# Mutating a minibinder against methionine–tRNA ligase

The target is a methionine–tRNA ligase from candidate-phyla bacteria, or possibly a single domain of that enzyme. The site consists mainly of strands and loops, where a small nonpolar patch lies among charged side chains and exposed backbone.

Target sequence: MATIDDFHKIEMKVGTIISTEEIEGSDKLLKLKVDFGEESPRQVLSGIKNKVSTEALVGKQFPFVTNLEPRKMMGLESQAMILGAGDGEVFALFNPTNEVPSGTKLK

The binder is a helical protein of 76 residues that meets the site with its first two helices.

Starting sequence: LSRRKRTYIRIFKRIFKGFIKQGGNEELEKDLINIAKALKKMEKKHPKEKKKFKKIVKEFRKVAKIFRKLRKLLNQ

Folding the sequences together gives this model.
């Protein structure tokens, strides 16, 4: 059973996707540049390339986990994790009901 | 609609400050170019925001050009 203290260990923030880029040699990973209200956007790698269109991503806001240790994939670093629902055949991302400042905390 | 354009302009301004502070960082330059492209695509729908965006992009282009020239001189 998770405790409230366990929940507080995970930091989740709203990010604004400012661009996407395909990764050479990968048919599943997409490179996202995401604004969290910091001085630099974060690079985020996610296996959503064939699950959502670029038009559904760029300029839109999504929830991300922002305090995981950075991960390397295909020689690139991922600095956050986009939240998604589903497992291959059914997949959805989440948008805020209202636009909020980049970096707004989920709680 | 214009709320998303204003959000992008705020993001551009914040990253531009960081770009200058970091001496014209090339990755931030790429990020700023991509934001400007996205904003230009939105421009046809929101003409009132065009003047604000045009001014800040012009400033960025001037500063970026200076940093590119400096990099060229240092790489000789």
């Amino acid at each position: 059973m998770a405790t409230i203290d366990d929940f507080h260990k995970i930091e989740m923030k709203v990010g604004t996707i400012i661009s996407t880029e395909e990764i050479e040699g990968s048919d599943k990973l997409l490179k996202l540049k995401v604004d969290f209200g910091e001085e630099s956007p974060r690079q985020v790698l996610s296996g959503i390339k064939n699950k959502v269109s670029t038009e559904a991503l760029v300029g839109k806001q999504f929830p991300f986990v922002t305090n995981l240790e950075p991960r390397k994939m295909m020689g690139l670093e991922s600095q956050a994790m986009i939240l998604g629902a589903g497992d291959g055949e059914v997949f959805a991302l989440f948008n805020p009901t209202n636009e909020v400042p980049s970096g707004t905390k989920l709680k | 609609l214009s709320r998303r354009k204003r959000t992008y302009i705020r993001i551009f301004k914040r990253i531009f400050k960081g770009f200058i502070k970091q001496g014209g960082n090339e990755e931030l330059e790429k990020d700023l170019i991509n934001i400007a492209k996205a904003l230009k695509k939105m421009e046809k729908k929101h003409p009132k925001e065009k003047k604000k965006f045009k001014k800040i992009v012009k400033e960025f282009r001037k500063v970026a050009k200076i940093f590119r020239k400096l990099r060229k001189l240092l790489n000789q």

All structures and binding outcomes here come from calculation, not experiment. Each trial mutates the reference, meaning the best binder so far, and is compared with it. The starting design is the first reference.

## Arg14Val

Binder Arg14, in helix 1, forms a salt bridge with target Asp35 and rests against Gly37. What happens when valine replaces it?

Predicted binding is reduced, and the variant has no reliable placement on the target. Valine is short and uncharged, so loss of the salt bridge is the likely cause.

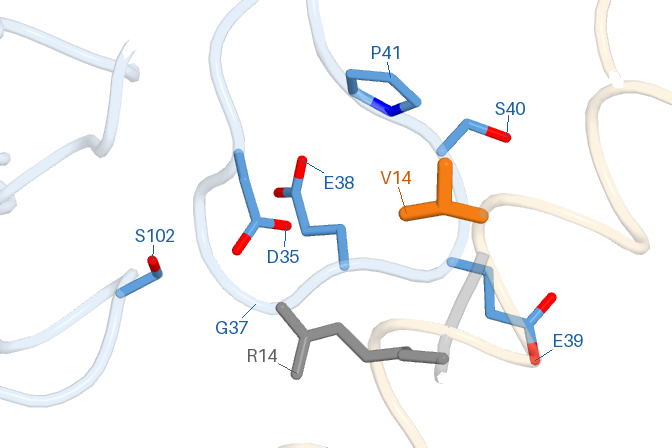
Arg14Val overlaid on the reference pose, with the old side chain gray, the new one orange and target residues, including Asp35 and Gly37, blue. Here and below, any dashes link polar atoms that lie close in one sampled model; the discussion ignores those that don't recur across predictions.

## Ile11Phe

Binder Ile11, in helix 1, nestles against target Thr16, Ile18 and Asp35. How does phenylalanine compare?

The variant is predicted to bind more weakly. Its position is too uncertain to assign contacts, but a rigid ring may fit these strands less well than isoleucine does.

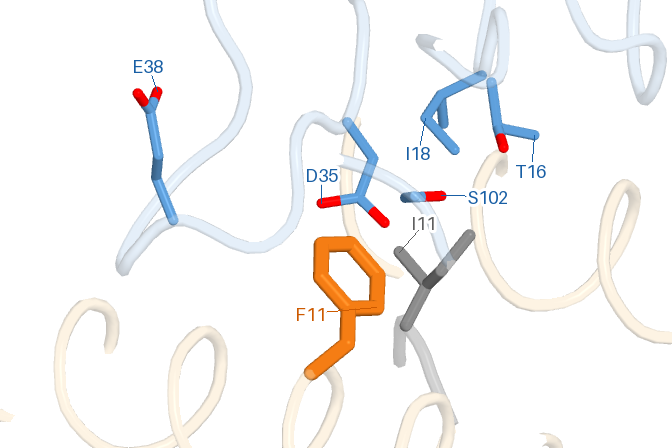
Ile11Phe beside target Thr16, Ile18 and Asp35.

## Ile15Arg

One helical turn along, binder Ile15 lies against target Pro41. What does arginine do here?

The mutation is predicted to be deleterious, and no dependable complex emerges. A long, charged side chain is probably a poor partner for the nonpolar proline ring.

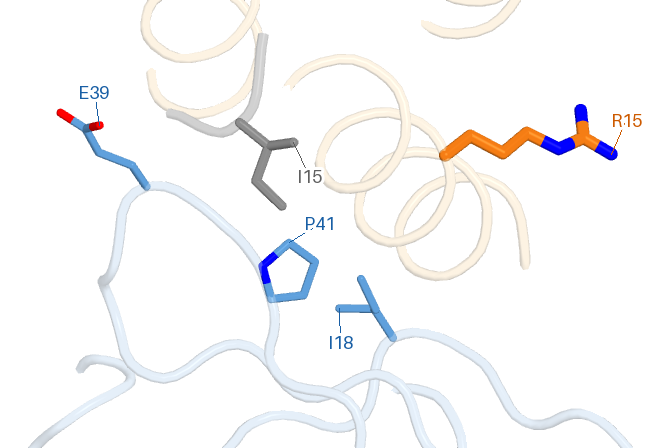
Ile15Arg overlaid on the reference pose, near target Ile18, Glu39 and Pro41.

## Tyr8Met

Binder Tyr8, in helix 1, hydrogen-bonds to the backbone of target Ile17 and Gly59 and leans on Gly59. What follows from substituting methionine?

This variant is predicted to bind more tightly and becomes the reference. Met8 gives up the hydrogen bonds and fits against target Ile18 and Gly59, suggesting that a flexible nonpolar chain suits this patch. Binder Arg4 gains a hydrogen bond to the target's Glu55 backbone and contact with its Lys60, while binder Thr7 settles against target Glu99. Binder Lys21 loses its salt bridge to target Glu39.

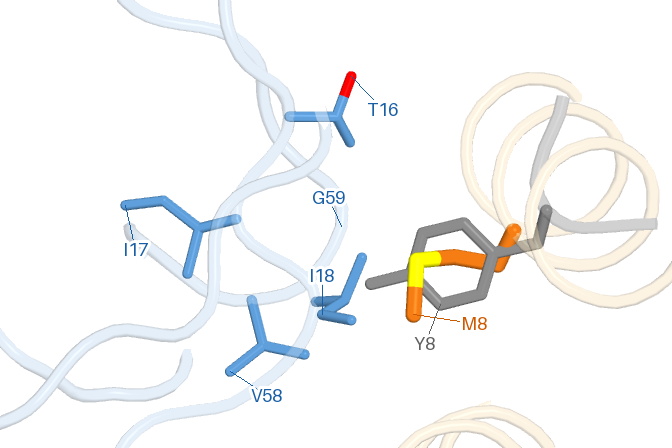
Tyr8Met beside target Ile17, Ile18 and Gly59.

## Arg3Ala and Gly18Ser

In helix 1, binder Arg3 only grazes target Glu99, and binder Gly18 has no consistent partner. What is the effect of alanine and serine, respectively?

Predicted binding is greatly improved, and both mutations enter the reference. Ala3 sits against target Glu99, and Ser18 hydrogen-bonds to the target's Glu39 backbone. Binder Arg14 gains a hydrogen bond to the target's Glu38 backbone, and binder Lys21 and Lys30 form salt bridges with target Glu39 and Glu21. The Arg4 bond to target Glu55 and the Thr7 packing against target Glu99 are lost. A firmer hold on the Glu39 loop may explain the gain, though neither mutation is tested alone.

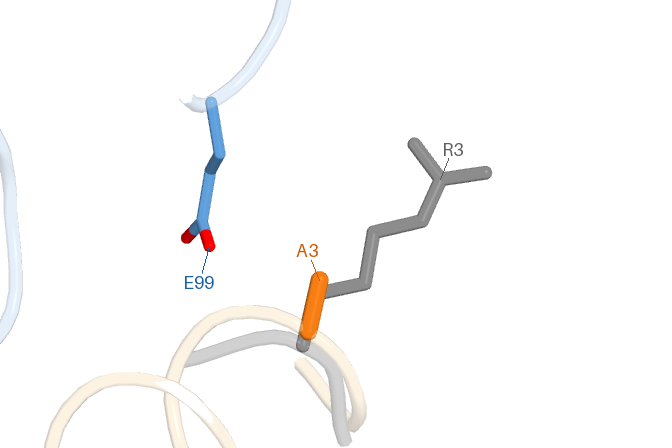
Arg3Ala beside target Glu99.

## Ile11Asn and Asn34Tyr

Binder Ile11 covers target Thr16, Ile18 and Asp35, while Asn34 in binder helix 2 touches target Ser19. What if they become asparagine and tyrosine?

The pair is predicted to be strongly deleterious, leaving the binding arrangement unclear. Asparagine may forfeit nonpolar packing and tyrosine may crowd the strand, but their effects cannot be separated.

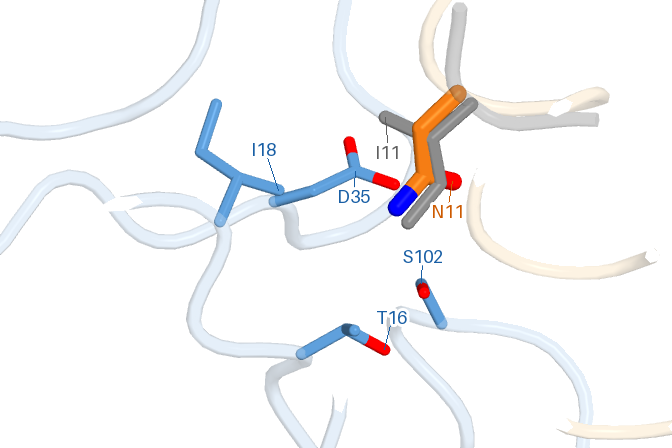
Ile11Asn beside target Thr16, Ile18 and Asp35.

## Ile15Thr, Glu27Asp and Asn34Asp

Binder Ile15 and Asn34 touch target Pro41 and Ser19, and Glu27 in binder helix 2 pairs with target Lys33. How does the design fare with threonine at 15 and aspartate at the other two?

It is predicted to bind much more weakly. Asp34 still meets target Ser19, but Thr15 and Asp27 make no lasting contact, and binder Arg14 loses its backbone hydrogen bond. The smaller side chains probably fall short of their partners, even though Asp27 keeps the charge.

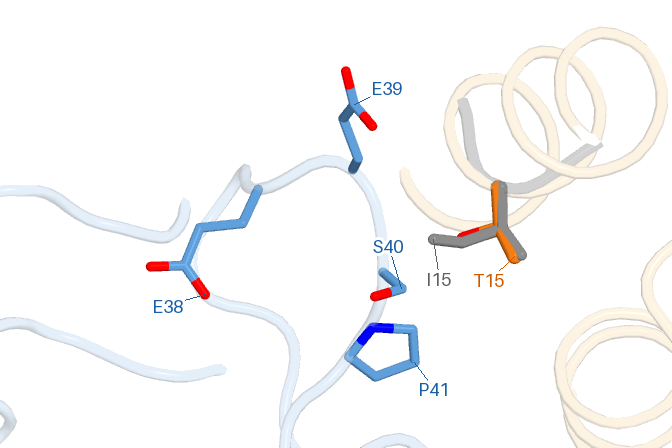
Ile15Thr beside target Glu39, Ser40 and Pro41.

## Ile15Tyr

What happens if binder Ile15, which rests on target Pro41, changes to tyrosine?

Predicted binding is reduced. Tyr15 hydrogen-bonds to target Asp35 and touches Asp35, Glu39, Ser40 and Pro41. However, binder Leu28, Lys30 and Asp31 lose their respective contacts with target Ser40, Glu21 and Ile18. The bulky ring may gain its local contacts at the expense of helix 2.

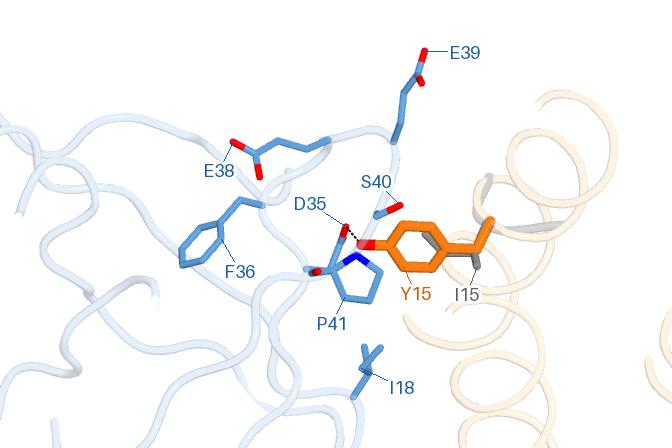
Ile15Tyr beside target Asp35, Glu39, Ser40 and Pro41.

## Ile15Arg and Asp31Leu

Binder Ile15 and Asp31 both touch target Pro41, and Asp31, in helix 2, also meets target Ile18 and forms a salt bridge with Lys33. What do arginine and leucine do together?

They are predicted to be highly deleterious, with no trustworthy bound structure. Arg15 is already unfavorable in the starting design, and removing the salt bridge plausibly adds to the cost.

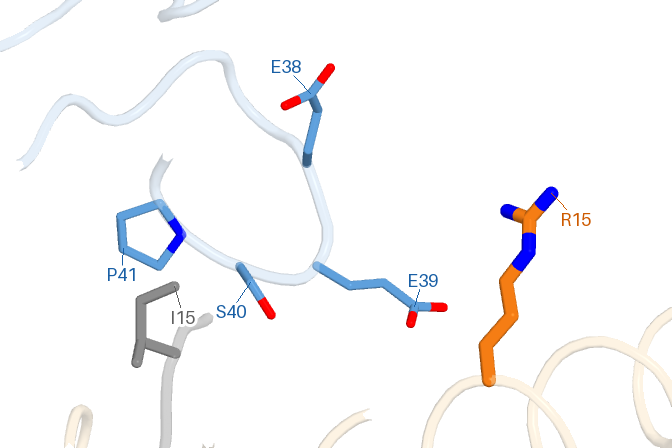
Ile15Arg overlaid on the reference pose, near target Glu39 and Pro41.

## Arg4Ile

Binder Arg4, early in helix 1, lies along target Gly59 and Lys60, close to the lysine's positive charge. How does uncharged isoleucine perform?

Predicted binding is sharply reduced, and the binder's placement becomes uncertain. Arginine's reach and capacity for hydrogen bonding may outweigh any repulsion from the lysine.

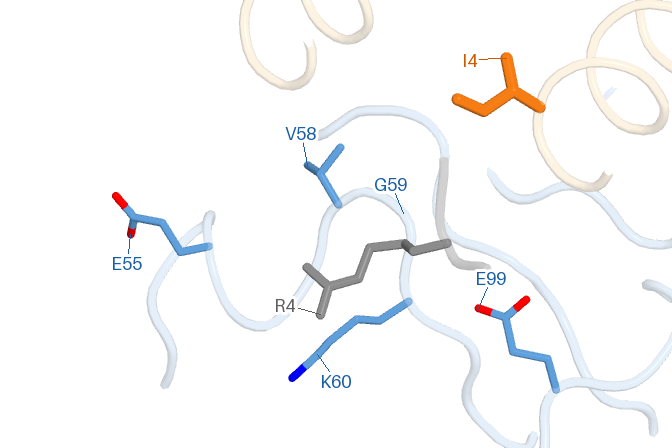
Arg4Ile overlaid on the reference pose, near target Glu55, Gly59 and Lys60.

## Ala3Thr, Arg14Lys and Glu27His

Binder Ala3 touches target Glu99, binder Arg14 engages target Asp35, Gly37 and Glu38, and binder Glu27 pairs with target Lys33. What results from threonine, lysine and histidine in their places?

The variant is predicted to bind far more weakly, and its contacts are unresolved. Lysine keeps the charge but lacks arginine's spread of hydrogen-bond donors, while histidine removes a negative charge. Any of the three mutations could contribute.

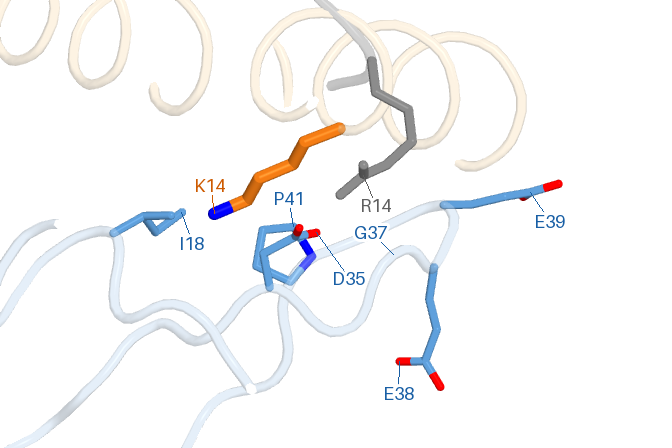
Arg14Lys overlaid on the reference pose, near target Asp35, Gly37 and Glu38.

## Ala3Val, Ile15Val and Asn34Gly

Binder Ala3, Ile15 and Asn34 meet target Glu99, Pro41 and Ser19, respectively. What do two valines and a glycine change?

Predicted binding is greatly reduced, without a well-defined complex. Val15 may reach the proline less well and glycine may loosen helix 2, but no single cause is isolated.

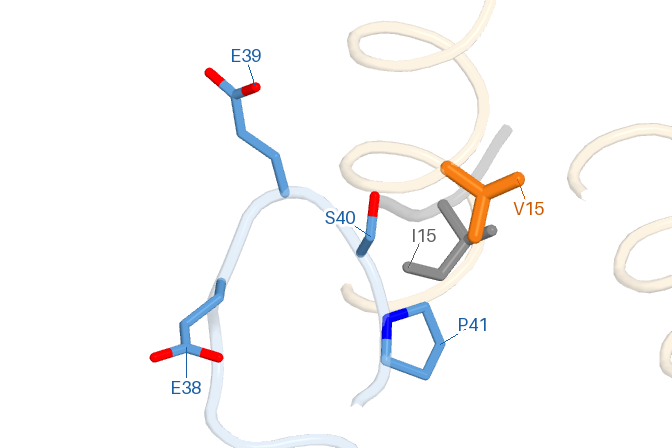
Ile15Val overlaid on the reference pose, near target Ser40 and Pro41.

## Thr7Asn and Asp31Leu

Binder Thr7, in helix 1, hydrogen-bonds to target Glu99, and binder Asp31 contacts target Lys33, Ile18 and Pro41. How do asparagine and leucine serve here?

The combination is predicted to be strongly deleterious and cannot be placed reliably. Both variants carrying Leu31 fare badly, which hints that the salt bridge matters, although each includes another mutation.

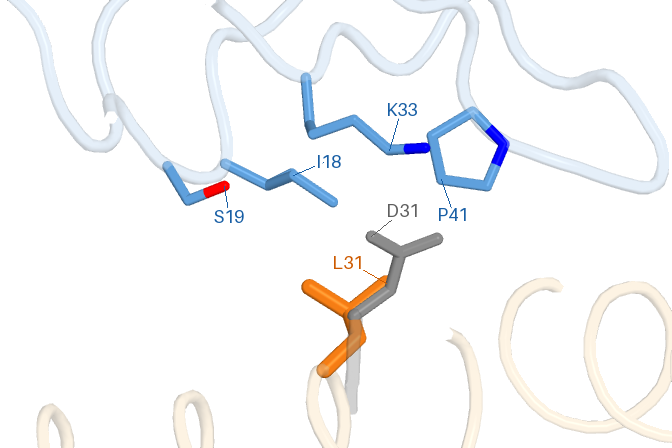
Asp31Leu overlaid on the reference pose, near target Ile18, Lys33 and Pro41.

## Ile11Thr, Ile15Tyr and Ile35Val

Binder Ile11 touches target Thr16, Ile18 and Asp35, binder Ile15 meets target Pro41, and Ile35 in binder helix 2 meets target Ile18. What if they become threonine, tyrosine and valine?

This design is predicted to bind much more weakly. Thr11 and Tyr15 both hydrogen-bond to target Asp35, Tyr15 spreads over the neighboring loop, and Val35 retains its contact. Thr11 no longer touches target Thr16 or Ile18, however, and binder Lys30 loses its salt bridge. The added polar bonds seem not to repay the lost packing.

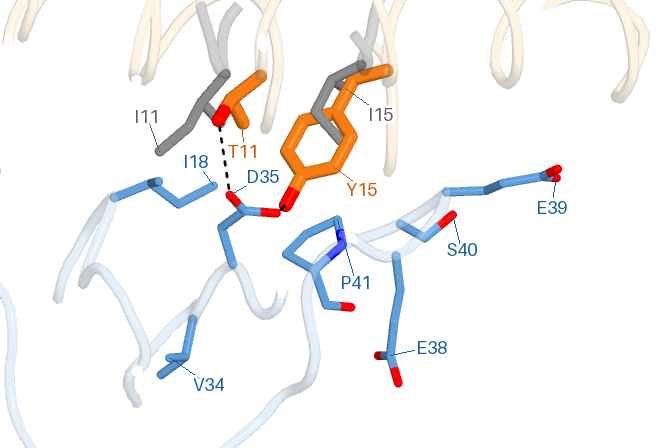
Ile15Tyr and Ile11Thr beside target Ile18, Asp35 and Pro41.

## Ala3Leu, Arg14Asp and Ile35Thr

Binder Ala3 and Ile35 rest on target Glu99 and Ile18, while binder Arg14 bonds to target Asp35 and the Glu38 backbone. What comes of leucine at 3, aspartate at 14 and threonine at 35?

Predicted binding is severely reduced, and no convincing arrangement appears. Asp14 probably repels the acidic target residues and Thr35 offers less nonpolar surface, though each mutation's share is unknown.

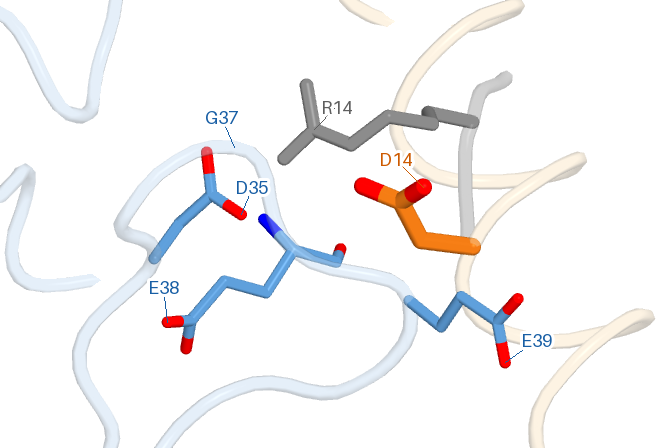
Arg14Asp overlaid on the reference pose, near target Asp35, Glu38 and Glu39.

## Ile15Leu, Glu43Leu and Lys45Asn

Binder Ile15 touches target Pro41, whereas binder Glu43 in helix 2 and Lys45 in the following loop make no regular target contact. What do two leucines and an asparagine do?

Together they are predicted to be beneficial, and all three join the reference. Leu15 keeps the proline contact, while Leu43 and Asn45 remain without partners. Binder Gln22 gains hydrogen bonds to target Ser40 and the Glu39 backbone, as binder Leu28, Lys30 and Asn34 lose their hold on target Ser40, Glu21 and Ser19. Leucine's shape may seat helix 1 better against the loop, but indirect effects of the other two mutations are also possible.

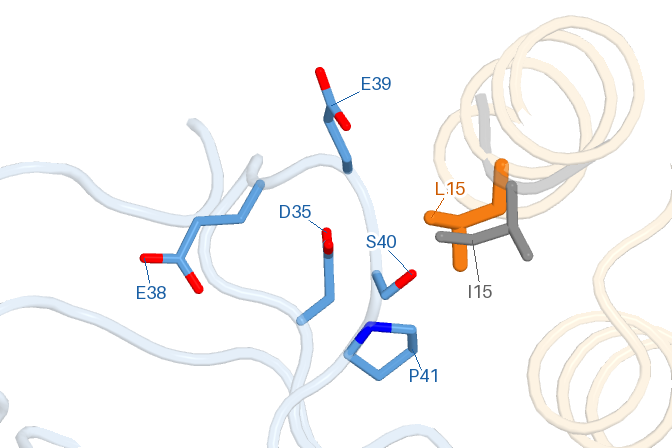
Ile15Leu beside target Glu39, Ser40 and Pro41.

## Ala3Arg and Arg14Leu

Binder Ala3 touches target Glu99, and binder Arg14 holds target Asp35, Gly37 and Glu38. What happens with arginine back at 3 and leucine at 14?

The variant is predicted to bind far more weakly. Arg3 maintains the Glu99 contact, but Leu14 finds no stable partner, and binder Met42 parts from target Val58. Losing the Arg14 interactions is the likelier cause, given the result for Arg14Val alone.

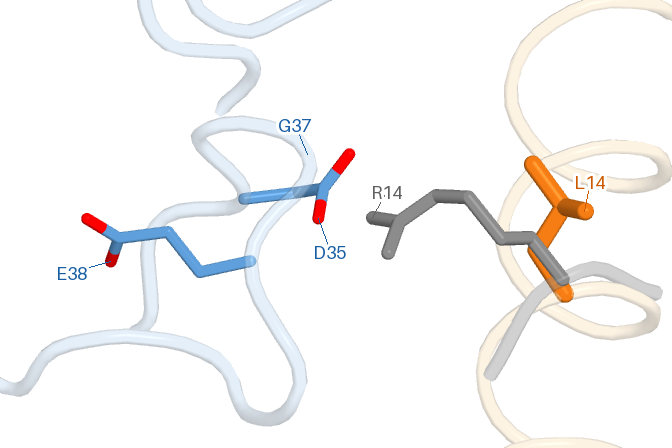
Arg14Leu beside target Asp35, Gly37 and Glu38.

## Arg4Phe and Asn34Ile

Binder Arg4 now hydrogen-bonds to the backbone of target Glu55 and Val58 while lying along Gly59 and Lys60. Binder Asn34 just brushes target Ser19. How do phenylalanine and isoleucine compare?

Predicted binding is greatly reduced. Phe4 preserves the packing but cannot make the hydrogen bonds, and Ile34 stays at the fringe of the interface. The missing bonds probably matter most, consistent with the cost of Arg4Ile alone.

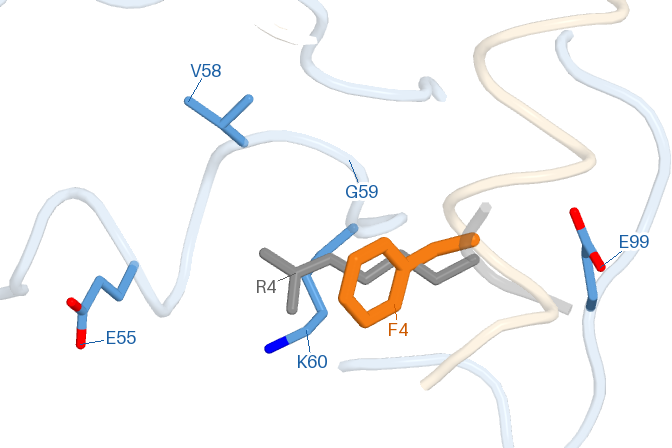
Arg4Phe beside target Glu55, Val58, Gly59 and Lys60.

## Gln22Leu

Binder Gln22, late in helix 1, hydrogen-bonds to target Ser40 and the Glu39 backbone. What is the effect of leucine?

The mutation is predicted to be deleterious. Leu22 only skims those two residues, which suggests that this position needs a polar tip to engage the loop.

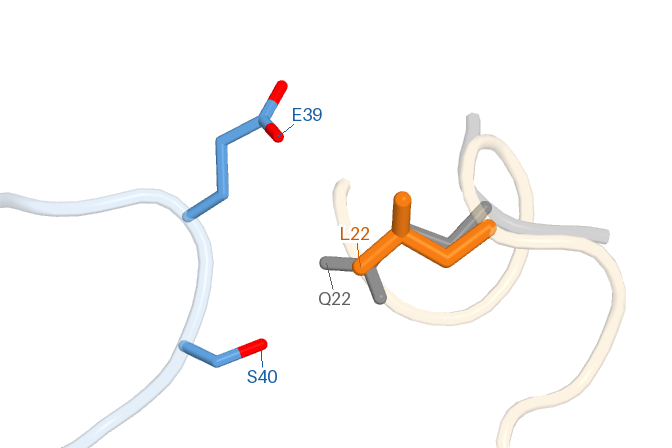
Gln22Leu beside target Glu39 and Ser40.

## What this target wants from a binder

The best design carries Arg3Ala, Tyr8Met, Ile15Leu, Gly18Ser, Glu43Leu and Lys45Asn. It is predicted to bind far more tightly than the start, and its interface is modelled with confidence.

Final sequence: LSARKRTMIRIFKRLFKSFIKQGGNEELEKDLINIAKALKKMLKNHPKEKKKFKKIVKEFRKVAKIFRKLRKLLNQ

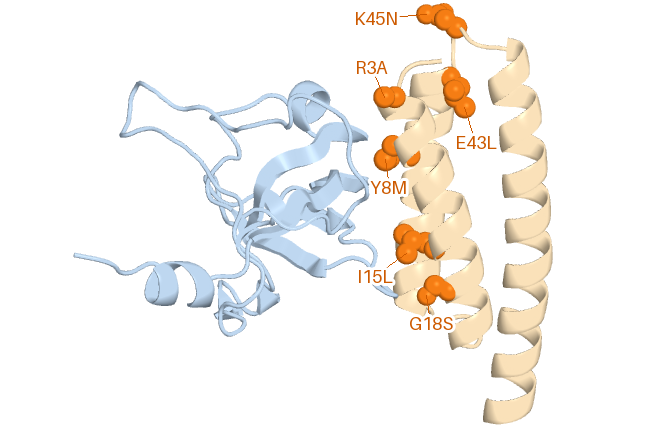
The whole final complex, with the target pale blue, the binder pale orange and side chains that differ from the start as orange spheres.

The predictions favor a nonpolar center without aromatic bulk: binder Met8, Ile11 and Ile35 around target Ile18, and binder Leu15 on target Pro41. They also favor two flanking arginines, Arg4 for the target backbone at Glu55 and Val58, and Arg14 for target Asp35 and the Glu38 backbone.

Around this center, the preferred design uses polar Ser18 and Gln22 to bond with the target's Glu39–Ser40 loop, acidic Glu27 and Asp31 to pair with target Lys33, and small Ala3 and Thr7 beside target Glu99. Of these positions, only 22 is tested alone, so the others are less certain.

The predictions argue against replacing either arginine, putting aromatic or polar side chains at binder positions 11 and 15, or shortening or neutralizing the acids that face target Lys33. Extra hydrogen bonds appear to be a poor trade when they cost packing elsewhere.